# Fitting a nanobody to an Oceanospirillales glutaredoxin

How can one binder cover exposed nonpolar side chains while satisfying the positive charges beside them? This site on a glutaredoxin from Oceanospirillales poses that problem, mixing methionines and a phenylalanine with several arginines. The structures and binding effects described here are plausible, but all are computed and none is measured.

Target: MKEAVCKKPVMTTTNCPLPLITPKENDMKYSLYYHNMCPFCLRVLSALPSVKVNVEKRDVMRNPEFRQQQQKATGRTTVPCLLIENEAGKEEWMYESADIIRFLKGL

Starting nanobody: QVQLVESGGGLVQAGGSLRLSCVVSGSISRNYVIGWYRQAPGKQRELVAAINSLGSTDYVDSVKGRFTISKDNAKKTVYLQMNSLKPEDTADYFCNLWYWLSDDADVWGQGTQVTVSS

The predicted pose of the binder on its target:
């Protein structure tokens, strides 16, 4: 199966500032849009225990409003999709399970 | 261009059964999920059951053991068999088509009313 590719910019952790130097520092929030019957989502879910950051799981079948969020932000509702948010409310949307896994593991 | 038409709703006594049908018109891409959702007056729309293009299914706990989702690929139809119906199952039932690997937006049917009387 082929995963959808997001046109939104991809943010990596390599540019994260040191927290002690910037007191309003961007604490990144990570939210994974997924459903249980998606094989690519299962790959990401299986990687989460080895990831060092907290990832909120957003089940898009249980809660279709999550698909509405994706549609408004990116024009797409495909899964898996990782939402990366800073404290200022800036959002980065990352698609493709392999890219999501690589990104999260590099944190 | 895809349309969903639900049918099979109606009035039924508690303990009875109904079978809902969701007929898909138009072309269906691979990697779809079809879900049945329901909405009672004053409540949020909630998932009931879903089936993907590979035949995998998911059910919410409140309907496990009573409801069965299935599909007939030749007829482009997804069924929800509802057994042991309870008054709390009373709602509008909606079919949803969604592609998890394409740009297409969700498609929703118009709904079919199920009323379970005691």
């Amino acid at each position: 199966m082929k995963e959808a590719v997001c046109k939104k910019p991809v943010m990596t952790t390599t540019n994260c500032p040191l927290p002690l130097i910037t007191p309003k520092e961007n604490d990144m929030k990570y939210s994974l849009y997924y459903h249980n019957m998606c094989p690519f989502c299962l790959r990401v879910l299986s990687a989460l225990p080895s990831v060092k950051v907290n990832v909120e799981k957003r089940d898009v079948m249980r809660n279709p409003e999550f698909r509405q969020q994706q549609q408004k932000a990116t024009g797409r509702t495909t899964v898996p999709c990782l939402l990366i948010e800073n404290e200022a409310g800036k959002e980065e949307w990352m698609y493709e399970s392999a890219d999501i896994i690589r990104f999260l593991k590099g944190l | 261009q895809v349309q969903l038409v639900e049918s099979g709703g109606g009035l039924v006594q508690a303990g009875g059964s109904l079978r809902l049908s969701c007929v898909v018109s138009g072309s269906i891409s691979r990697n779809y999920v079809i879900g049945w959702y329901r909405q009672a007056p004053g409540k949020q729309r909630e998932l009931v059951a879903a089936i993907n293009s590979l035949g995998s299914t998911d059910y919410v706990d409140s309907v496990k053991g009573r409801f069965t989702i299935s599909k007939d690929n030749a007829k482009k139809t997804v069924y929800l068999q509802m057994n042991s119906l309870k008054p709390e199952d009373t709602a509008d039932y909606f079919c949803n088509l969604w592609y998890w690997l394409s740009d297409d937006a969700d498609v929703w049917g118009q709904g079919t009313q199920v009323t379970v009387s005691s």

Residues are numbered sequentially along each chain, without an antibody numbering scheme. Every mutation is in the nanobody, and each variant is compared with the template, the best design so far.

## D104R

Q: D104, in CDR3, only grazes the target's T77. What does reversing its charge do?

A: The mutation is predicted to be neutral and is not kept. Arginine also just grazes T77, suggesting that neither residue contributes much in this pose.

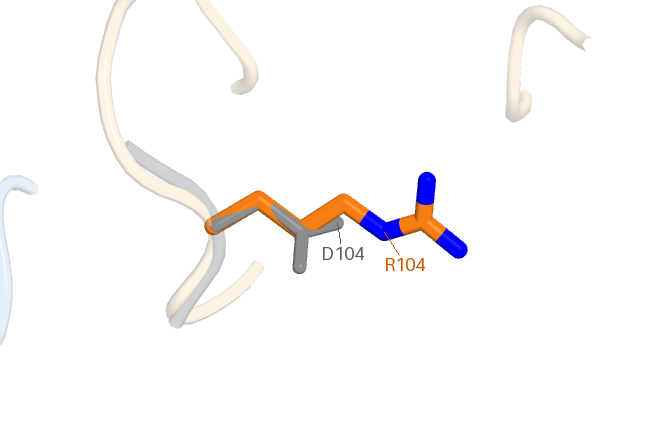
D104R, with the old side chain gray and the new one orange; target residues, blue in other close-ups, are too distant to draw. Each close-up shows one of several predicted models, with close polar atoms joined by dashes; some don't hold up in repeat predictions, and the text doesn't count them.

## W100F

Q: W100 in CDR3 rests against the target's H35, C38 and V79, with a backbone hydrogen bond to V79. How does phenylalanine compare?

A: The swap is predicted to be harmless, and the template stands. The smaller ring loses H35 but retains C38, V79 and the backbone bond, so the full indole seems unnecessary.

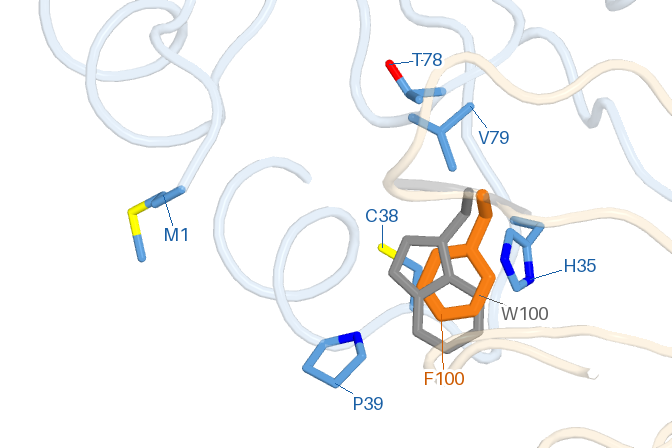
W100F with target residues H35, C38, P39 and V79.

## S102D

Q: S102 in CDR3 brushes the target's T78. What happens with aspartate here?

A: The predicted effect is positive, and this variant becomes the template. Aspartate still only brushes T78, while some contacts with the target's M37 and H35 disappear. The contacts do not explain the gain, though longer-range attraction to the site's arginines might.

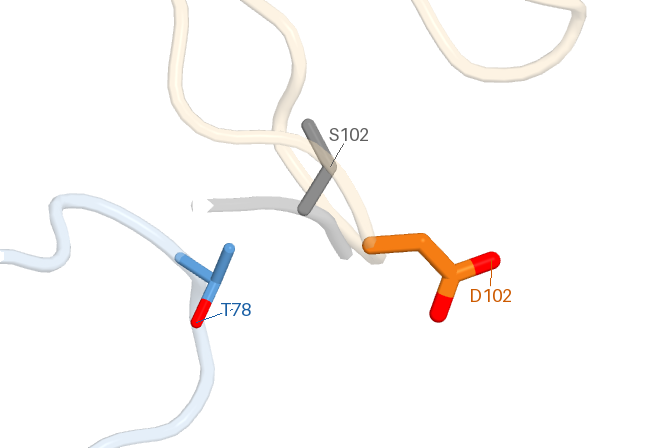
S102D beside the target's T78.

## G35F

Q: G35 in CDR1 makes no consistent contact with the target. What follows from placing phenylalanine there?

A: The variant is strongly disfavored by the calculation and is dropped. No reliable binding arrangement emerges. The ring probably needs more room than this position offers.

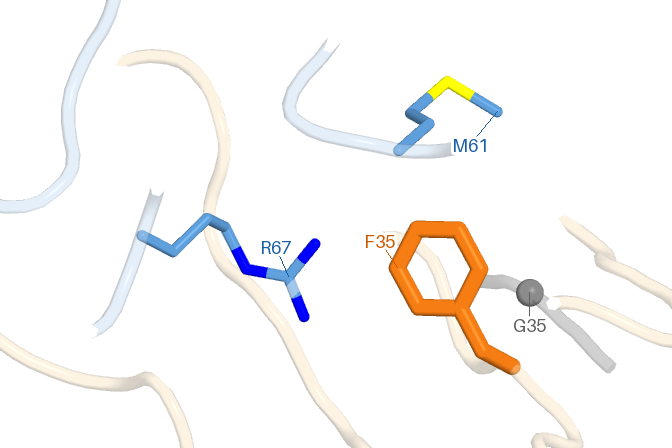
G35F with the target's M61 and R67.

## G35S

Q: How does serine fare in place of the same glycine, which has no steady partner on the target?

A: It is predicted to be neutral, so glycine stays. Serine makes glancing contact with the target's M61. Taken with G35F, this suggests space for a small side chain only.

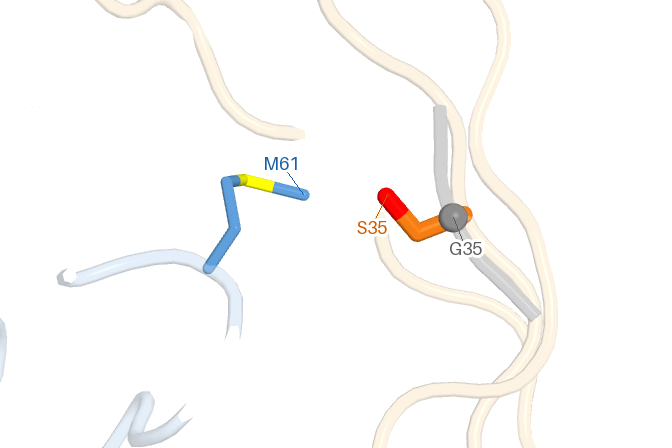
G35S near the target's M61.

## V33W

Q: V33 in CDR1 lies against the target's M37 and M61. What does tryptophan, a larger hydrophobic residue, do?

A: It is predicted to destabilize the complex greatly, and valine stays. The nanobody can no longer be placed with confidence. Valine likely fills the space beside the methionines already, leaving none for an indole.

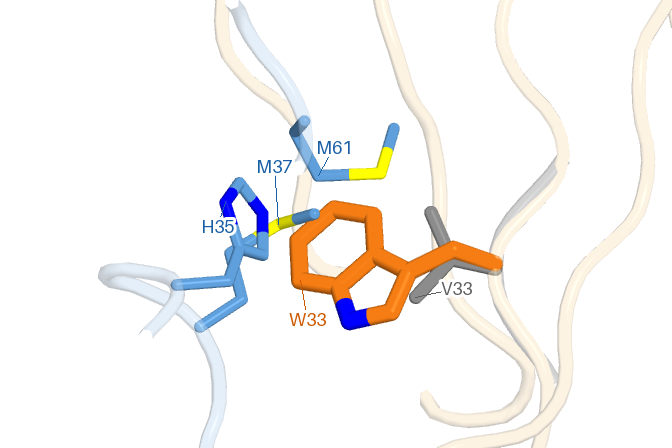
V33W laid onto the earlier design's pose, with target residues H35, M37 and M61.

## D104E

Q: In the current template, CDR3's D104 skims the target's Q71 and G75. What if the acid is one carbon longer?

A: The predicted effect is negative, and the mutation is discarded. Glutamate skims the target's T77 instead. Such faint contacts do not explain the loss, especially as arginine is tolerated in the starting design.

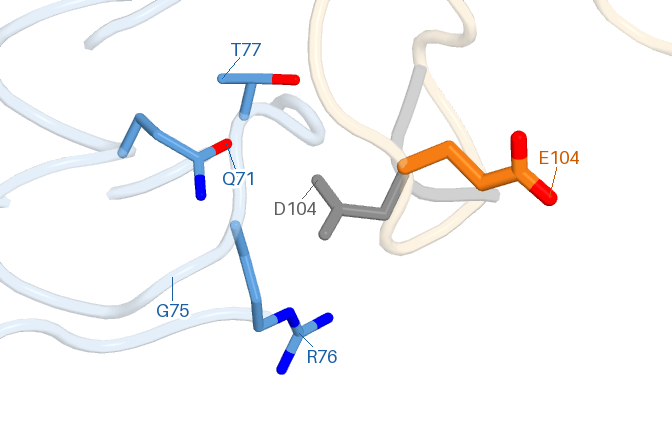
D104E with target residues Q71, G75, R76 and T77.

## W100Y

Q: CDR3's W100 now covers the target's C38, P39, F40 and V79, keeping its backbone bond to V79. How does tyrosine fare?

A: The calculation favors neither, so tryptophan remains. Tyrosine trades P39 and F40 for the target's H35 and preserves the rest. The three aromatic residues tried here appear interchangeable in these templates.

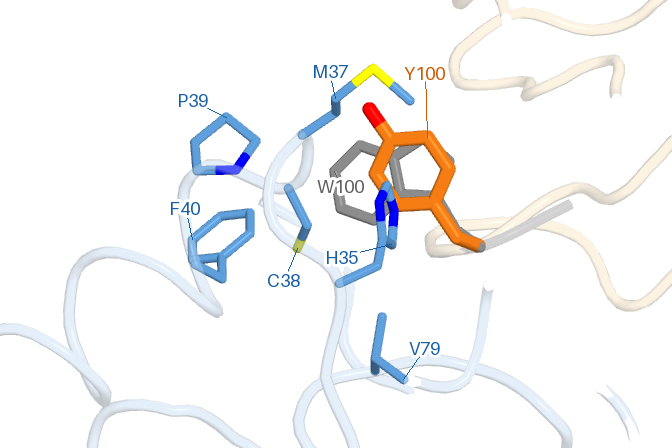
W100Y among the target's H35, C38, P39, F40 and V79.

## D103Y

Q: D103 in CDR3 forms a salt bridge with the target's R76 in the starting design, but now merely brushes T78. What does tyrosine change?

A: The mutation is predicted to be harmless but is not adopted. Tyrosine likewise only brushes T78, suggesting that this template does not depend on a charge at 103.

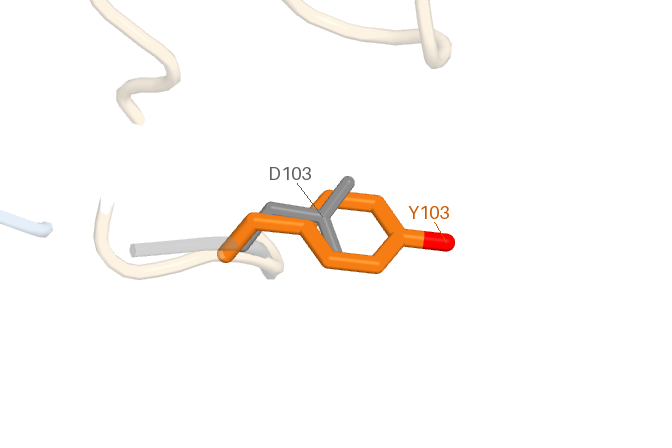
D103Y, with no target residue near enough to draw.

## D106M

Q: D106 in CDR3 forms a salt bridge with the target's R67. What happens with uncharged methionine?

A: The predicted effect is neutral, and aspartate stays. Methionine lies along R67. The nanobody's Y37 and N96 lose their hydrogen bonds to the target, while its A50, N52 and D58 gain contacts around target residues N36 and M37. These shifts may cancel out.

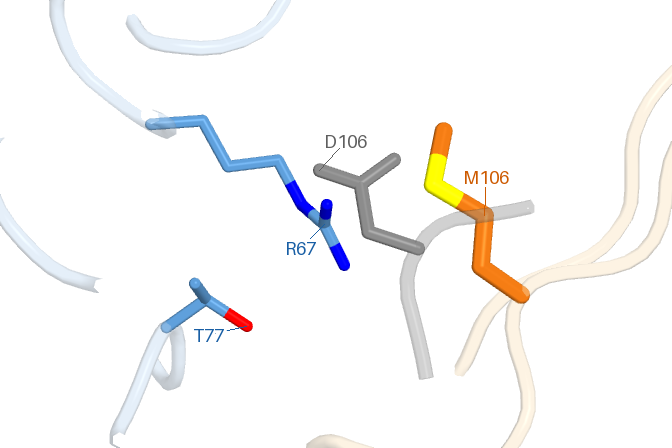
D106M with the target's R67 and T77.

## W98L

Q: W98 in CDR3 contacts the target's H35, V60, M61, R67, T77 and V79, and hydrogen-bonds to T77. What does leucine do in its place?

A: It is predicted to stabilize the complex and joins S102D in the template. Leucine touches only M61 and R67, and the nanobody's W100 releases V79. Meanwhile, the nanobody's Y37 hydrogen-bonds to R67, its N52 regains a bond to the target's M37 backbone, and its D104 meets the target's R76. The smaller side chain may let the surrounding interface settle more favorably.

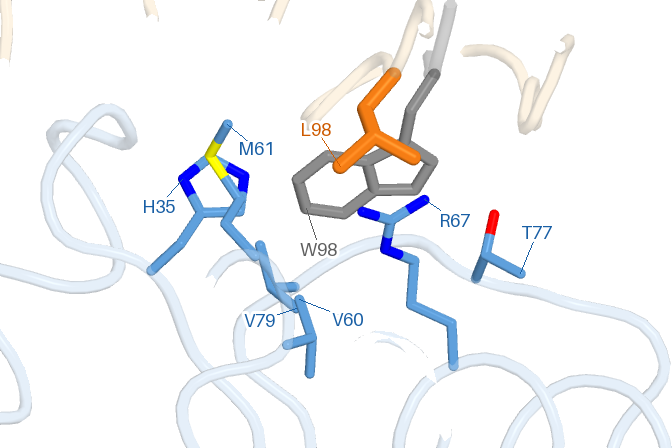
W98L amid target residues H35, V60, M61, R67, T77 and V79.

## D103G

Q: CDR3's D103 has only slight contact with the target's T78. What comes of removing its side chain?

A: The mutation is predicted to be beneficial and is carried forward. Glycine hardly touches T78 either, but neighboring D104 gains a salt bridge to the target's R76 and a hydrogen bond to T77. Since tyrosine removes the same charge without benefit in an earlier template, glycine's backbone freedom may be what helps.

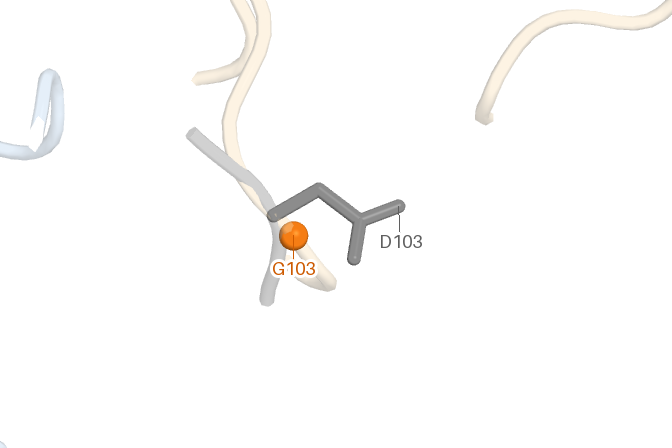
D103G, with no target residue within drawing distance.

## D102S

Q: D102 in CDR3 now has no lasting contact with the target. What happens when it reverts to serine?

A: The reversion is predicted to be very harmful, so aspartate stays. Serine grazes the target's T78, while the nanobody's D104 loses target R76 and its L98 loses target M61. D102 probably acts indirectly, through loop shape or overall charge.

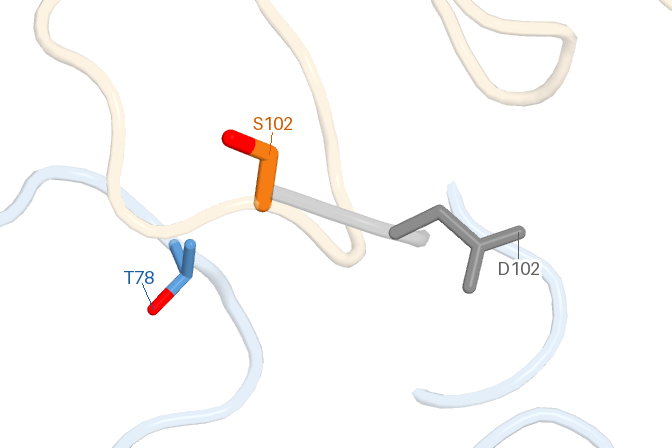
D102S near the target's T78, with the old binder laid onto the new pose.

## D104Y

Q: CDR3's D104 now forms a salt bridge with the target's R76 and hydrogen-bonds to T77 and the T78 backbone. How does tyrosine compare?

A: The calculation disfavors it, and the template is unchanged. Tyrosine leans on T77 without making those polar interactions. With the loop in this arrangement, a short carboxylate seems better suited to the arginine and nearby hydrogen-bond donors.

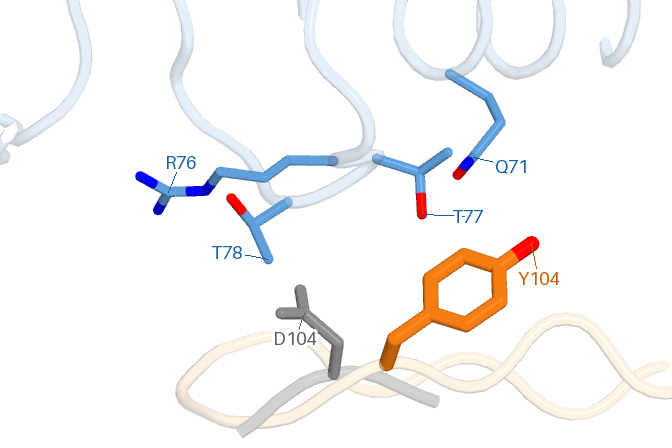
D104Y with target residues Q71, R76, T77 and T78.

## L98Y

Q: L98 in CDR3 sits against the target's M61 and R67. What is the effect of tyrosine?

A: It is predicted to be deleterious, and leucine stays. Tyrosine adds the target's V60 and T77 and bonds to the T77 backbone, much as tryptophan does, but the nanobody's Y37 and N52 lose their hydrogen bonds. Both aromatic residues seem to gain local contacts at the expense of the wider fit.

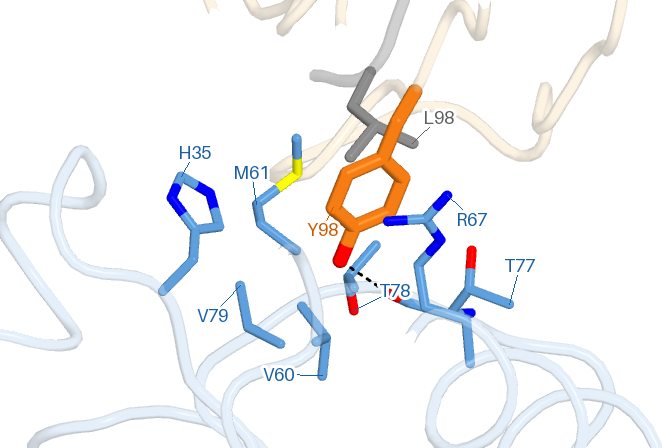
L98Y among the target's V60, M61, R67 and T77.

## N52W

Q: N52 in CDR2 rests on the target's M37 and hydrogen-bonds to its backbone. What does tryptophan do here?

A: The predicted effect is strongly negative, and the variant is set aside. Tryptophan still touches M37 but lacks the hydrogen bond, and the nanobody's V33 and A50 lose hold of that methionine. Its bulk probably disrupts their close fit.

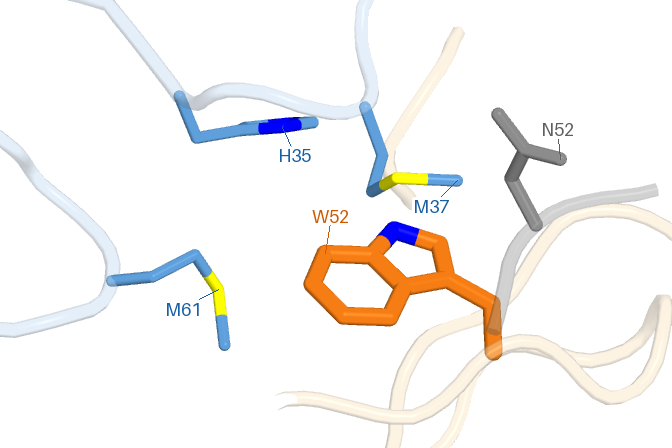
N52W with target residues H35, M37 and M61.

## W98L, S102D and D103G together

The best design carries these three mutations and is strongly favored by the calculation over the starting nanobody. Its interface is modelled with confidence.

Final nanobody: QVQLVESGGGLVQAGGSLRLSCVVSGSISRNYVIGWYRQAPGKQRELVAAINSLGSTDYVDSVKGRFTISKDNAKKTVYLQMNSLKPEDTADYFCNLLYWLDGDADVWGQGTQVTVSS

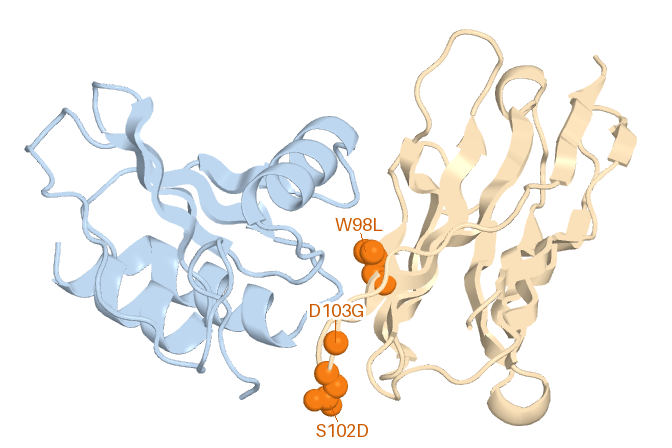
The final complex, with the target pale blue, the nanobody pale orange and side chains that differ from the start as orange spheres.

## What this target wants

The predictions favor compact side chains around the target's M37 and M61, supplied by the nanobody's V33, L47, A50 and L98, with N52 bonding to the M37 backbone. An aromatic residue at 100, assisted by L101, covers the target's C38 to F40 stretch.

They also favor polar partners for the target's arginines: D58 for R62, D104 for R76, and Y37, N96 and D106 for R67, although methionine is tolerated at 106 in an earlier template. Aspartate at 102 and glycine at 103 appear to support the D104 contacts indirectly.

The calculations argue against large rings at nanobody positions 33, 35, 52 and 98, glutamate or tyrosine at 104, and a return to serine at 102.